# Mutating an antibody Fv against the HicA toxin

The target was HicA, the toxin of a toxin-antitoxin system from Pseudomonadota.

Target sequence: MPDFEKLLKKLDDLTTSANTSCNEFTNLLIALGFQIENCGSAGHKIARHPAVSLIEYPNYNCGHNKGEAVKRPYIKKLYKFVKQHEEVIKEYLQ

Starting Fv, numbered sequentially along each chain: VH: EVQLVQSGAEVKKPGESLKISCKGSGYTFTYFSIGWVRQMPGKGLEWMGIILAYDLKTRYSPSFQGQVTISADKSITTAYLQWSSLKASDTAMYYCARNSVKKGSAIAHWGQGTLVTVSS VL: DIVMTQTPLSSPVTLGQPASISCRSSQSLVFGGEYTYLYWLQQRPGQPPRLLIYEVSKRASGVPDRFSGSGAGTDFTLKISRVEAEDVGVYYCMQDLHFPITFGGGTKVEIK

Predicted complex (target, then binder):
């Protein structure tokens, strides 16, 4: 499995990227141990991490149109969430 | 070694207040949540609520909302369960539990329990 | 709240014989079409609960392979292939997909 530090750096790099695809972002979250489910409106997703799911889990939107880039604020929110819980997520992946 | 050490048994009268504790050690307290579980005498397990030690956010089971207060003190790595006015029906064993760091495991670290007896 | 219904309430078993415990949830415990949030706990007499099985069938660290879990959707089973004296206690199914966490009513396993 990819090293947690490598995955975290990749997520950090995406926080400043102009054109992150839904698939790229979602696949990175899955590699970090998140489970993803579509919810409610089109493009809206819930990212549940088993290590912290009892308190809160973040959501994000892939946009309404096919191929639409994931907006940076969602990527930054998920980066902040992963940093906040990094020790638990790191141990979860080991 | 992860340890959750709870405060000792309590014998109380109805109407009294009580605060019991769960001290975590052997891990970084602020990275994990602490949940509380009630077990009434001869009965099963009931989830009461949870606190994330990092930001002290709490979430209560509906049947316990407004009945107890869950809190924590980061500086002494301790979570608390608190009643403002005990009832005889609060007589039970109370466990604290922490989430596991192992893949797919939830609530794998348990305190030893605190027996609370409320009688007139 | 998700209701977890456990049967039997009591399972007296001859030493060395199998035991089987059923759990039914009032809603599906599947997330994202793949992940099933069903757990089994063991509580030995006078002890706190311990995690036995997670994700339906995966044994927690230190749990002997005589314990096995199975099931899907809303119907789940814990089996002990050969009950030993140390297996005496109460077993609970648990779900943590739908808040709040809920437990089955428990199944007491004892040696007859």
């Amino acid at each position: 499995m990819p090293d947690f530090e490598k995955l975290l750096k990749k997520l950090d790099d995406l926080t400043t990227s102009a054109n992150t695809s839904c698939n790229e972002f979602t696949n990175l979250l899955i590699a970090l141990g998140f489970q993803i489910e579509n919810c409610g409106s089109a493009g809206h997703k819930i990212a549940r991490h088993p290590a912290v799911s009892l308190i809160e889990y973040p959501n994000y939107n892939c946009g309404h149109n096919k191929g639409e880039a994931v907006k940076r604020p969602y990527i930054k929110k998920l980066y902040k969430f992963v940093k906040q819980h990094e020790e638990v997520i790191k141990e979860y992946l080991q | 070694e992860v340890q959750l050490v709870q405060s000792g048994a309590e014998v109380k009268k109805p109407g009294e207040s009580l605060k019991i504790s769960c001290k975590g050690s052997g891990y970084t307290f602020t990275y994990f949540s602490i949940g509380w579980v009630r077990q009434m005498p001869g009965k099963g397990l009931e989830w009461m609520g949870i606190i994330l030690a990092y930001d002290l956010k709490t979430r209560y089971s509906p049947s316990f909302q407004g009945q107890v207060t869950i809190s924590a003190d980061k500086s002494i790595t301790t979570a608390y369960l608190q009643w403002s006015s005990l009832k005889a029906s609060d007589t039970a064993m109370y466990y604290c539990a922490r989430n596991s760091v192992k893949k797919g495991s939830a609530i794998a670290h348990w305190g030893q329990g605190t027996l609370v007896t409320v009688s007139s | 709240d998700i209701v977890m219904t456990q049967t039997p309430l009591s399972s007296p078993v001859t030493l060395g014989q199998p035991a089987s415990i059923s759990c039914r949830s009032s809603q599906s415990l599947v997330f994202g079409g793949e992940y099933t949030y069903l757990y089994w706990l063991q509580q030995r007499p006078g002890q706190p609960p311990r995690l036995l099985i997670y994700e339906v069938s995966k044994r927690a660290s230190g749990v002997p392979d005589r314990f096995s879990g199975s099931g899907a959707g809303t119907d789940f089973t814990l089996k002990i292939s050969r009950v030993e004296a140390e297996d005496v206690g109460v077993y609970y199914c648990m779900q943590d997909l739908h808040f709040p966490i809920t437990f089955g009513g428990g199944t007491k396993v004892e040696i007859k």

All structures and binding changes described here were computed from predicted interfaces, not measured.

## 1. Heavy-chain N99D+V101Y

In CDR-H3, Asn99 hydrogen-bonded to the backbone of target Ala51, and Val101 lay against target Glu91. Predicted engagement fell far below that of the parent (the best design so far). The variant could not be placed reliably. Burying a charge or crowding the target's helix with tyrosine may have been responsible.

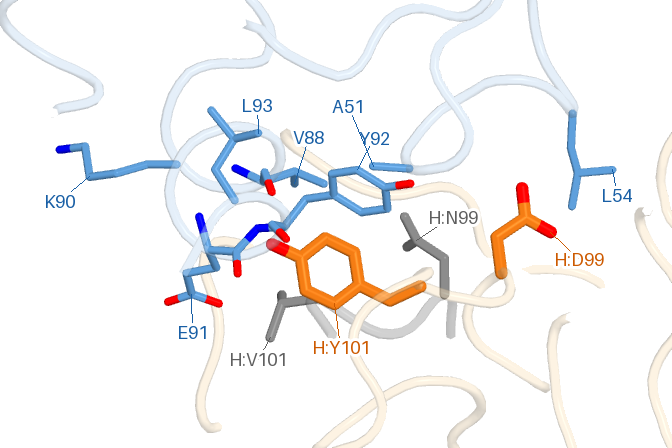
Heavy-chain N99D+V101Y overlaid on the parent's pose near target Ala51 and Glu91, with old side chains gray, new ones orange and target residues blue. These views use one predicted model apiece and draw its polar contacts as dashes; a bond that most other predictions lack is treated as absent in the text.

## 2. Light-chain Y35K

Tyr35 of CDR-L1 rested against target Gln35. The predicted outcome was a loss of affinity. No dependable pose emerged, but flexible lysine probably could not replace the ring's flat packing surface.

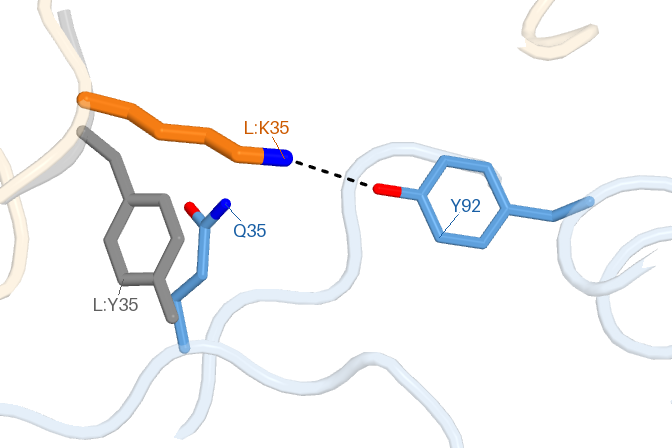
Light-chain Y35K beside target Gln35 and Tyr92.

## 3. Light-chain Y35N

The same tyrosine, against target Gln35, became asparagine. Modelled binding suffered, and the new contacts were uncertain. That both a long charged residue and a short neutral one fell short suggested that the aromatic ring mattered.

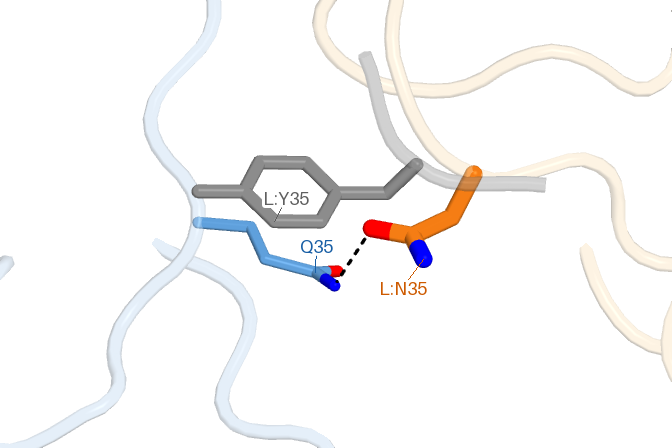
Light-chain Y35N beside target Gln35.

## 4. Heavy-chain N99D + light-chain Y37L

Heavy-chain Asn99 bonded to the backbone of target Ala51, while light-chain Tyr37 hydrogen-bonded to target Gln35 and Arg48 and leaned on that arginine. In predicted binding, the pair was a step backward. Its pose was unresolved. Leucine cannot form the tyrosine's hydrogen bonds, although the aspartate may have shared the blame.

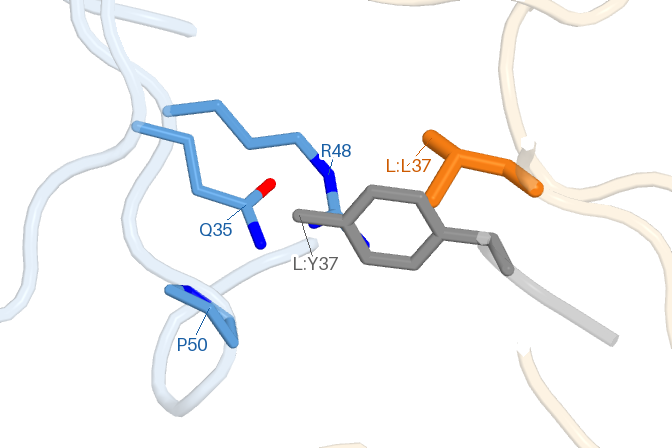
Light-chain Y37L near target Gln35, Arg48 and Pro50.

## 5. Light-chain F31Y

Phe31 of CDR-L1 nestled among the target's strand residues Gln35, Ile36, Glu37 and Arg48. Computed binding was sharply down, with no trustworthy placement. Tyrosine adds only a hydroxyl, so the site perhaps lacked either room or a hydrogen-bonding partner for it.

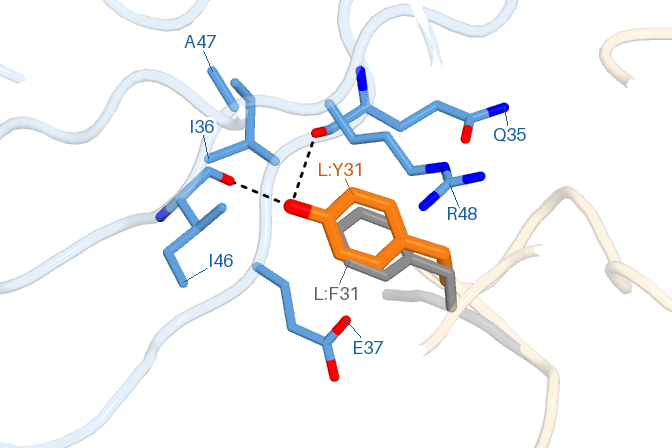
Light-chain F31Y among target Gln35, Ile36, Glu37, Ile46 and Arg48.

## 6. Heavy-chain L52M+K57R

In CDR-H2, Leu52 touched target Ile55 and His85, and Lys57 formed a salt bridge with target Glu56. Predicted engagement was comparable to that of the parent, which was retained.

Arg57 kept the salt bridge, Met52 met target Ser53 and His85, and heavy-chain Ile50 lost its contact with target Leu54. These conservative mutations apparently rearranged the packing without net benefit.

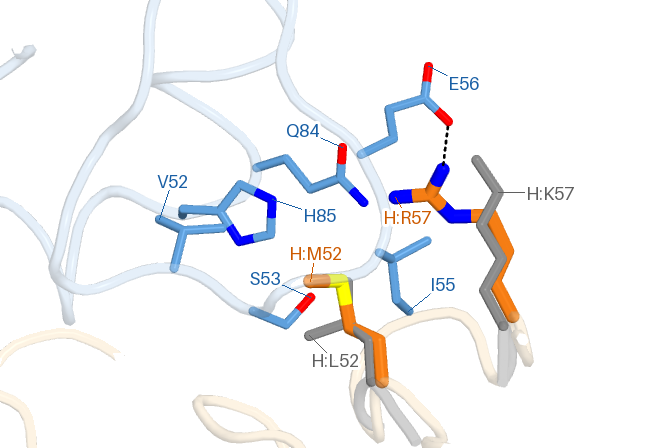
Heavy-chain L52M+K57R near target Ser53, Ile55, Glu56 and His85.

## 7. Heavy-chain K103A + light-chain H98Q

Lys103 of CDR-H3 lay against target Tyr92, whereas His98 of CDR-L3 had no persistent target contact. The prediction was a gain of affinity, and this design became the parent.

Neither new residue engaged the target steadily, and light-chain Leu97 stopped packing against target Arg48. The contacts did not explain the gain, and neither mutation could be credited alone.

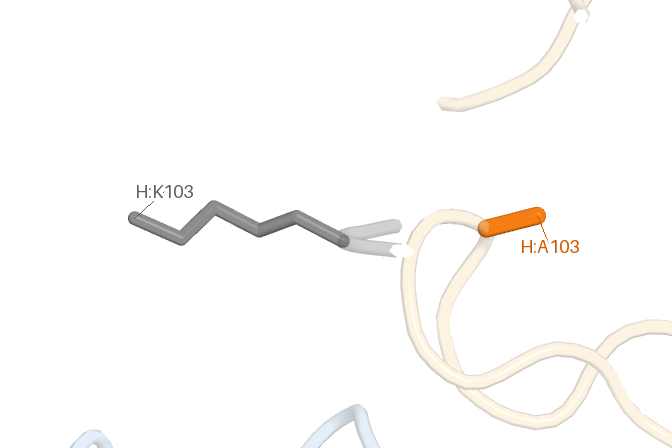
Heavy-chain K103A, with the old binder overlaid on the new pose and no target residue close enough to draw.

## 8. Light-chain G32N+D96N

Gly32 of CDR-L1 and Asp96 of CDR-L3 hydrogen-bonded through their backbones to target Glu37 and Arg48, respectively. Binding was predicted to suffer, and the arrangement of the complex was unclear. Backbone bonds depend on loop shape, which either new side chain could have disturbed.

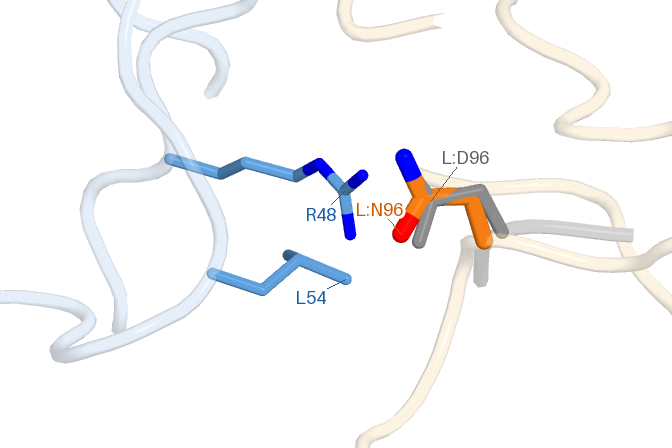
Light-chain D96N near target Arg48 and Leu54.

## 9. Heavy-chain K102H+S105D

In CDR-H3, Lys102 grazed target Tyr92 and Gln94, and Ser105 shared a backbone-to-backbone hydrogen bond with target Pro50. Modelled binding took a large step backward, leaving no credible pose. A carboxylate close to the target's backbone may have been costly, as may the loss of lysine's charge.

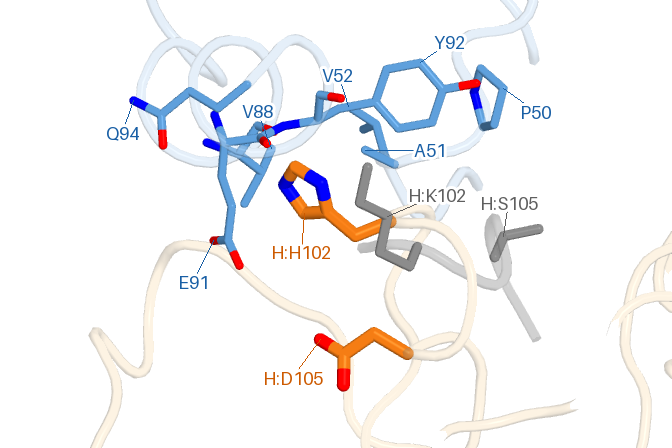
Heavy-chain K102H+S105D overlaid on the parent's pose near target Pro50, Tyr92 and Gln94.

## 10. Light-chain V30H

Val30 of CDR-L1 only brushed target Glu37. Computed binding was down, and the variant's position was uncertain. So faint a contact hardly explained the loss; valine may instead have supported the loop carrying Phe31 and Gly32.

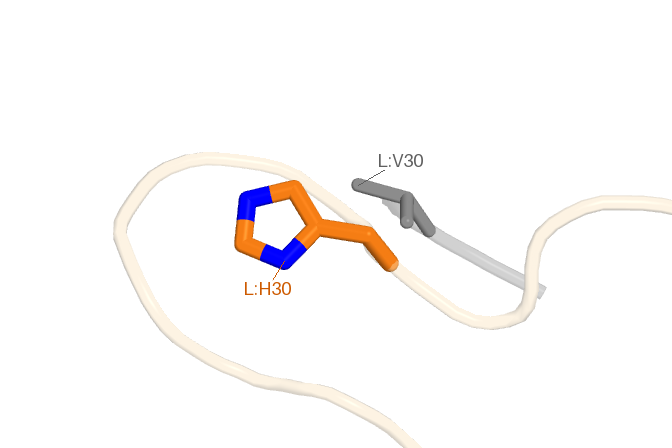
Light-chain V30H, with no target residue near enough to show.

## 11. Heavy-chain N99T + light-chain F31L

In this parent, heavy-chain Asn99 just reached target Ala51, while light-chain Phe31 contacted target Gln35, Ile36, Glu37, Ile46 and Arg48. Predicted engagement was greatly reduced. New contacts could not be assigned. Leucine plausibly covered the strands less fully than the ring had, but the threonine's effect could not be separated.

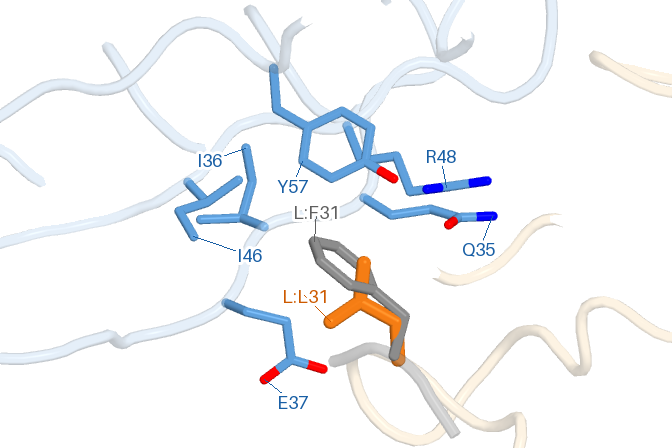
Light-chain F31L among target Gln35, Ile36, Glu37, Ile46 and Arg48.

## 12. Light-chain F31L+G32K

These mutations replaced both the ring lying on the target's strands and the glycine bonded to target Glu37. A large loss of affinity was predicted, without a settled pose. Lysine might seem suited to a nearby glutamate, but lost packing or altered loop geometry probably outweighed any attraction.

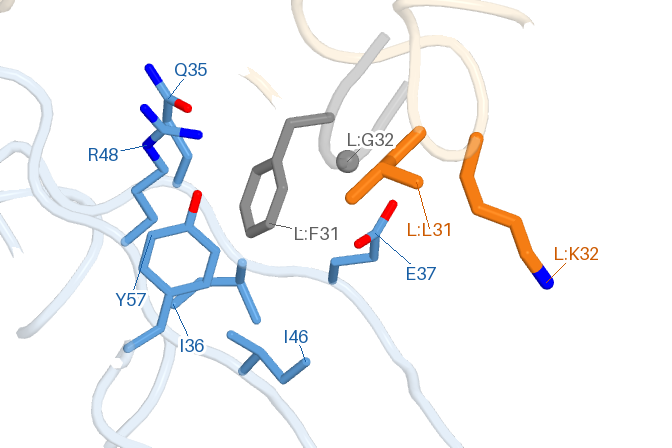
Light-chain F31L+G32K overlaid on the parent's pose near target Glu37, Ile46 and Arg48.

## 13. Heavy-chain S105H + light-chain V30Y

Heavy-chain Ser105 made its backbone bond with target Pro50, and light-chain Val30 skimmed target Glu37. Modelled binding suffered badly, and no reliable complex was obtained. Both positions may have favored compact residues, although Ser105 was never mutated alone.

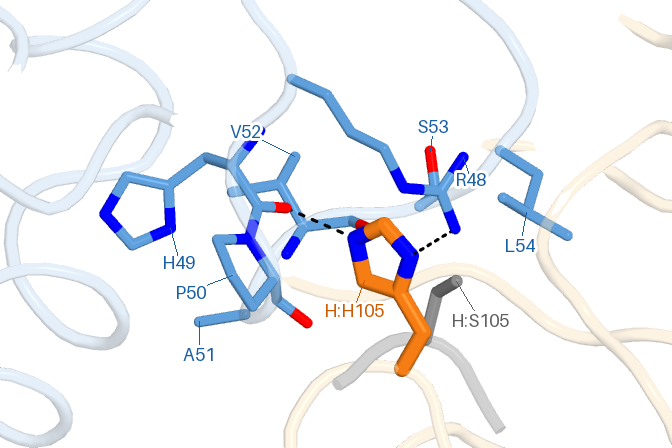
Heavy-chain S105H beside the target segment from Arg48 to Leu54.

## 14. Heavy-chain L52A + light-chain G32S

Heavy-chain Leu52 sat against target Ile55, and the backbone of light-chain Gly32 bonded to target Glu37. For predicted binding, this was a step back from the parent.

Ala52 made only glancing contact with target Ser53 and Ile55, as did Ser32 with target Gln35, Ile36 and Glu37. Heavy-chain Lys102 gained a hydrogen bond to the backbone of target Glu91, apparently too little to offset thinner packing and the lost Glu37 bond.

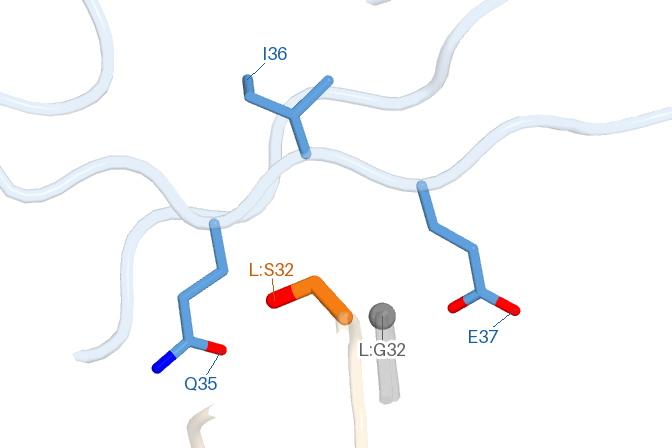
Light-chain G32S beside target Gln35, Ile36 and Glu37.

## 15. Heavy-chain Y54W

Tyr54 of CDR-H2 rested on Gln84 in a target helix. Computed binding was up by a wide margin, and the mutation was kept.

Trp54 instead pressed against target Val52 and His85, and heavy-chain Leu52 gained contact with target Ser53. The larger indole probably bridged the target's loop and helix, burying more surface than tyrosine could.

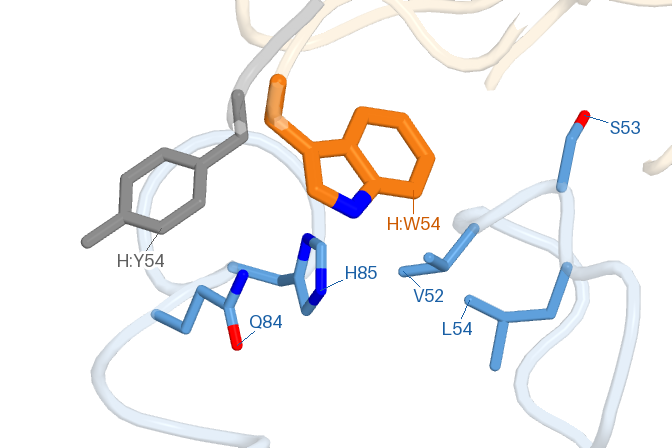
Heavy-chain Y54W near target Val52, Ser53, Gln84 and His85.

## What HicA wants from a binder

The best design combined heavy-chain Y54W+K103A with light-chain H98Q. Its interface was modelled with confidence, and its predicted binding far exceeded that of the starting Fv.

Final sequence: VH: EVQLVQSGAEVKKPGESLKISCKGSGYTFTYFSIGWVRQMPGKGLEWMGIILAWDLKTRYSPSFQGQVTISADKSITTAYLQWSSLKASDTAMYYCARNSVKAGSAIAHWGQGTLVTVSS VL: DIVMTQTPLSSPVTLGQPASISCRSSQSLVFGGEYTYLYWLQQRPGQPPRLLIYEVSKRASGVPDRFSGSGAGTDFTLKISRVEAEDVGVYYCMQDLQFPITFGGGTKVEIK

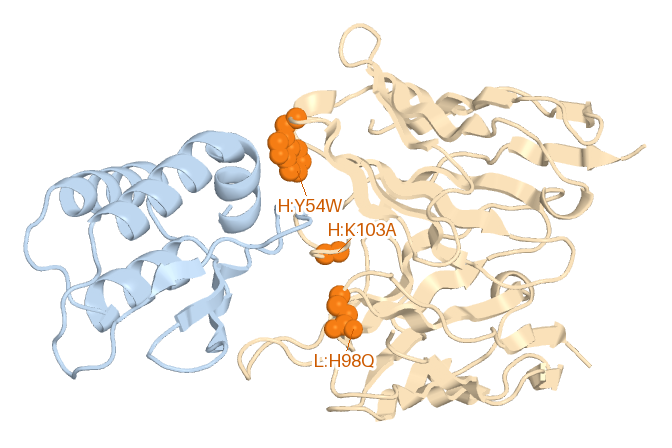
The final complex, with the target pale blue, the binder pale orange and side chains that differ from the start as orange spheres.

On the heavy chain, the predictions favored tryptophan at position 54, spanning target Val52 and His85, and a sizeable hydrophobic residue at 52, beside target Ser53. In the final model, heavy-chain Ser33 and Asn99 hydrogen-bonded to that serine, while Tyr31, Phe32 and Val101 covered the target's helical Glu87, Val88, Glu91 and Tyr92. Heavy-chain Lys103 was dispensable, at least alongside light-chain H98Q.

On the light chain, they favored leaving CDR-L1 intact against the target's strands: compact Val30, Phe31 without an added hydroxyl, Gly32 for its backbone bond, aromatic Tyr35 and hydrogen-bonding Tyr37. The backbones of light-chain Asp96 and Leu97 helped hold target Arg48.

The predictions argued most directly against tyrosine at light-chain 31, lysine or asparagine at 35, and histidine at 30. With evidence only from paired mutations, they also discouraged replacing light-chain Gly32, Tyr37 or Asp96, shrinking heavy-chain Leu52, and adding acidic or bulky residues where CDR-H3 met the target.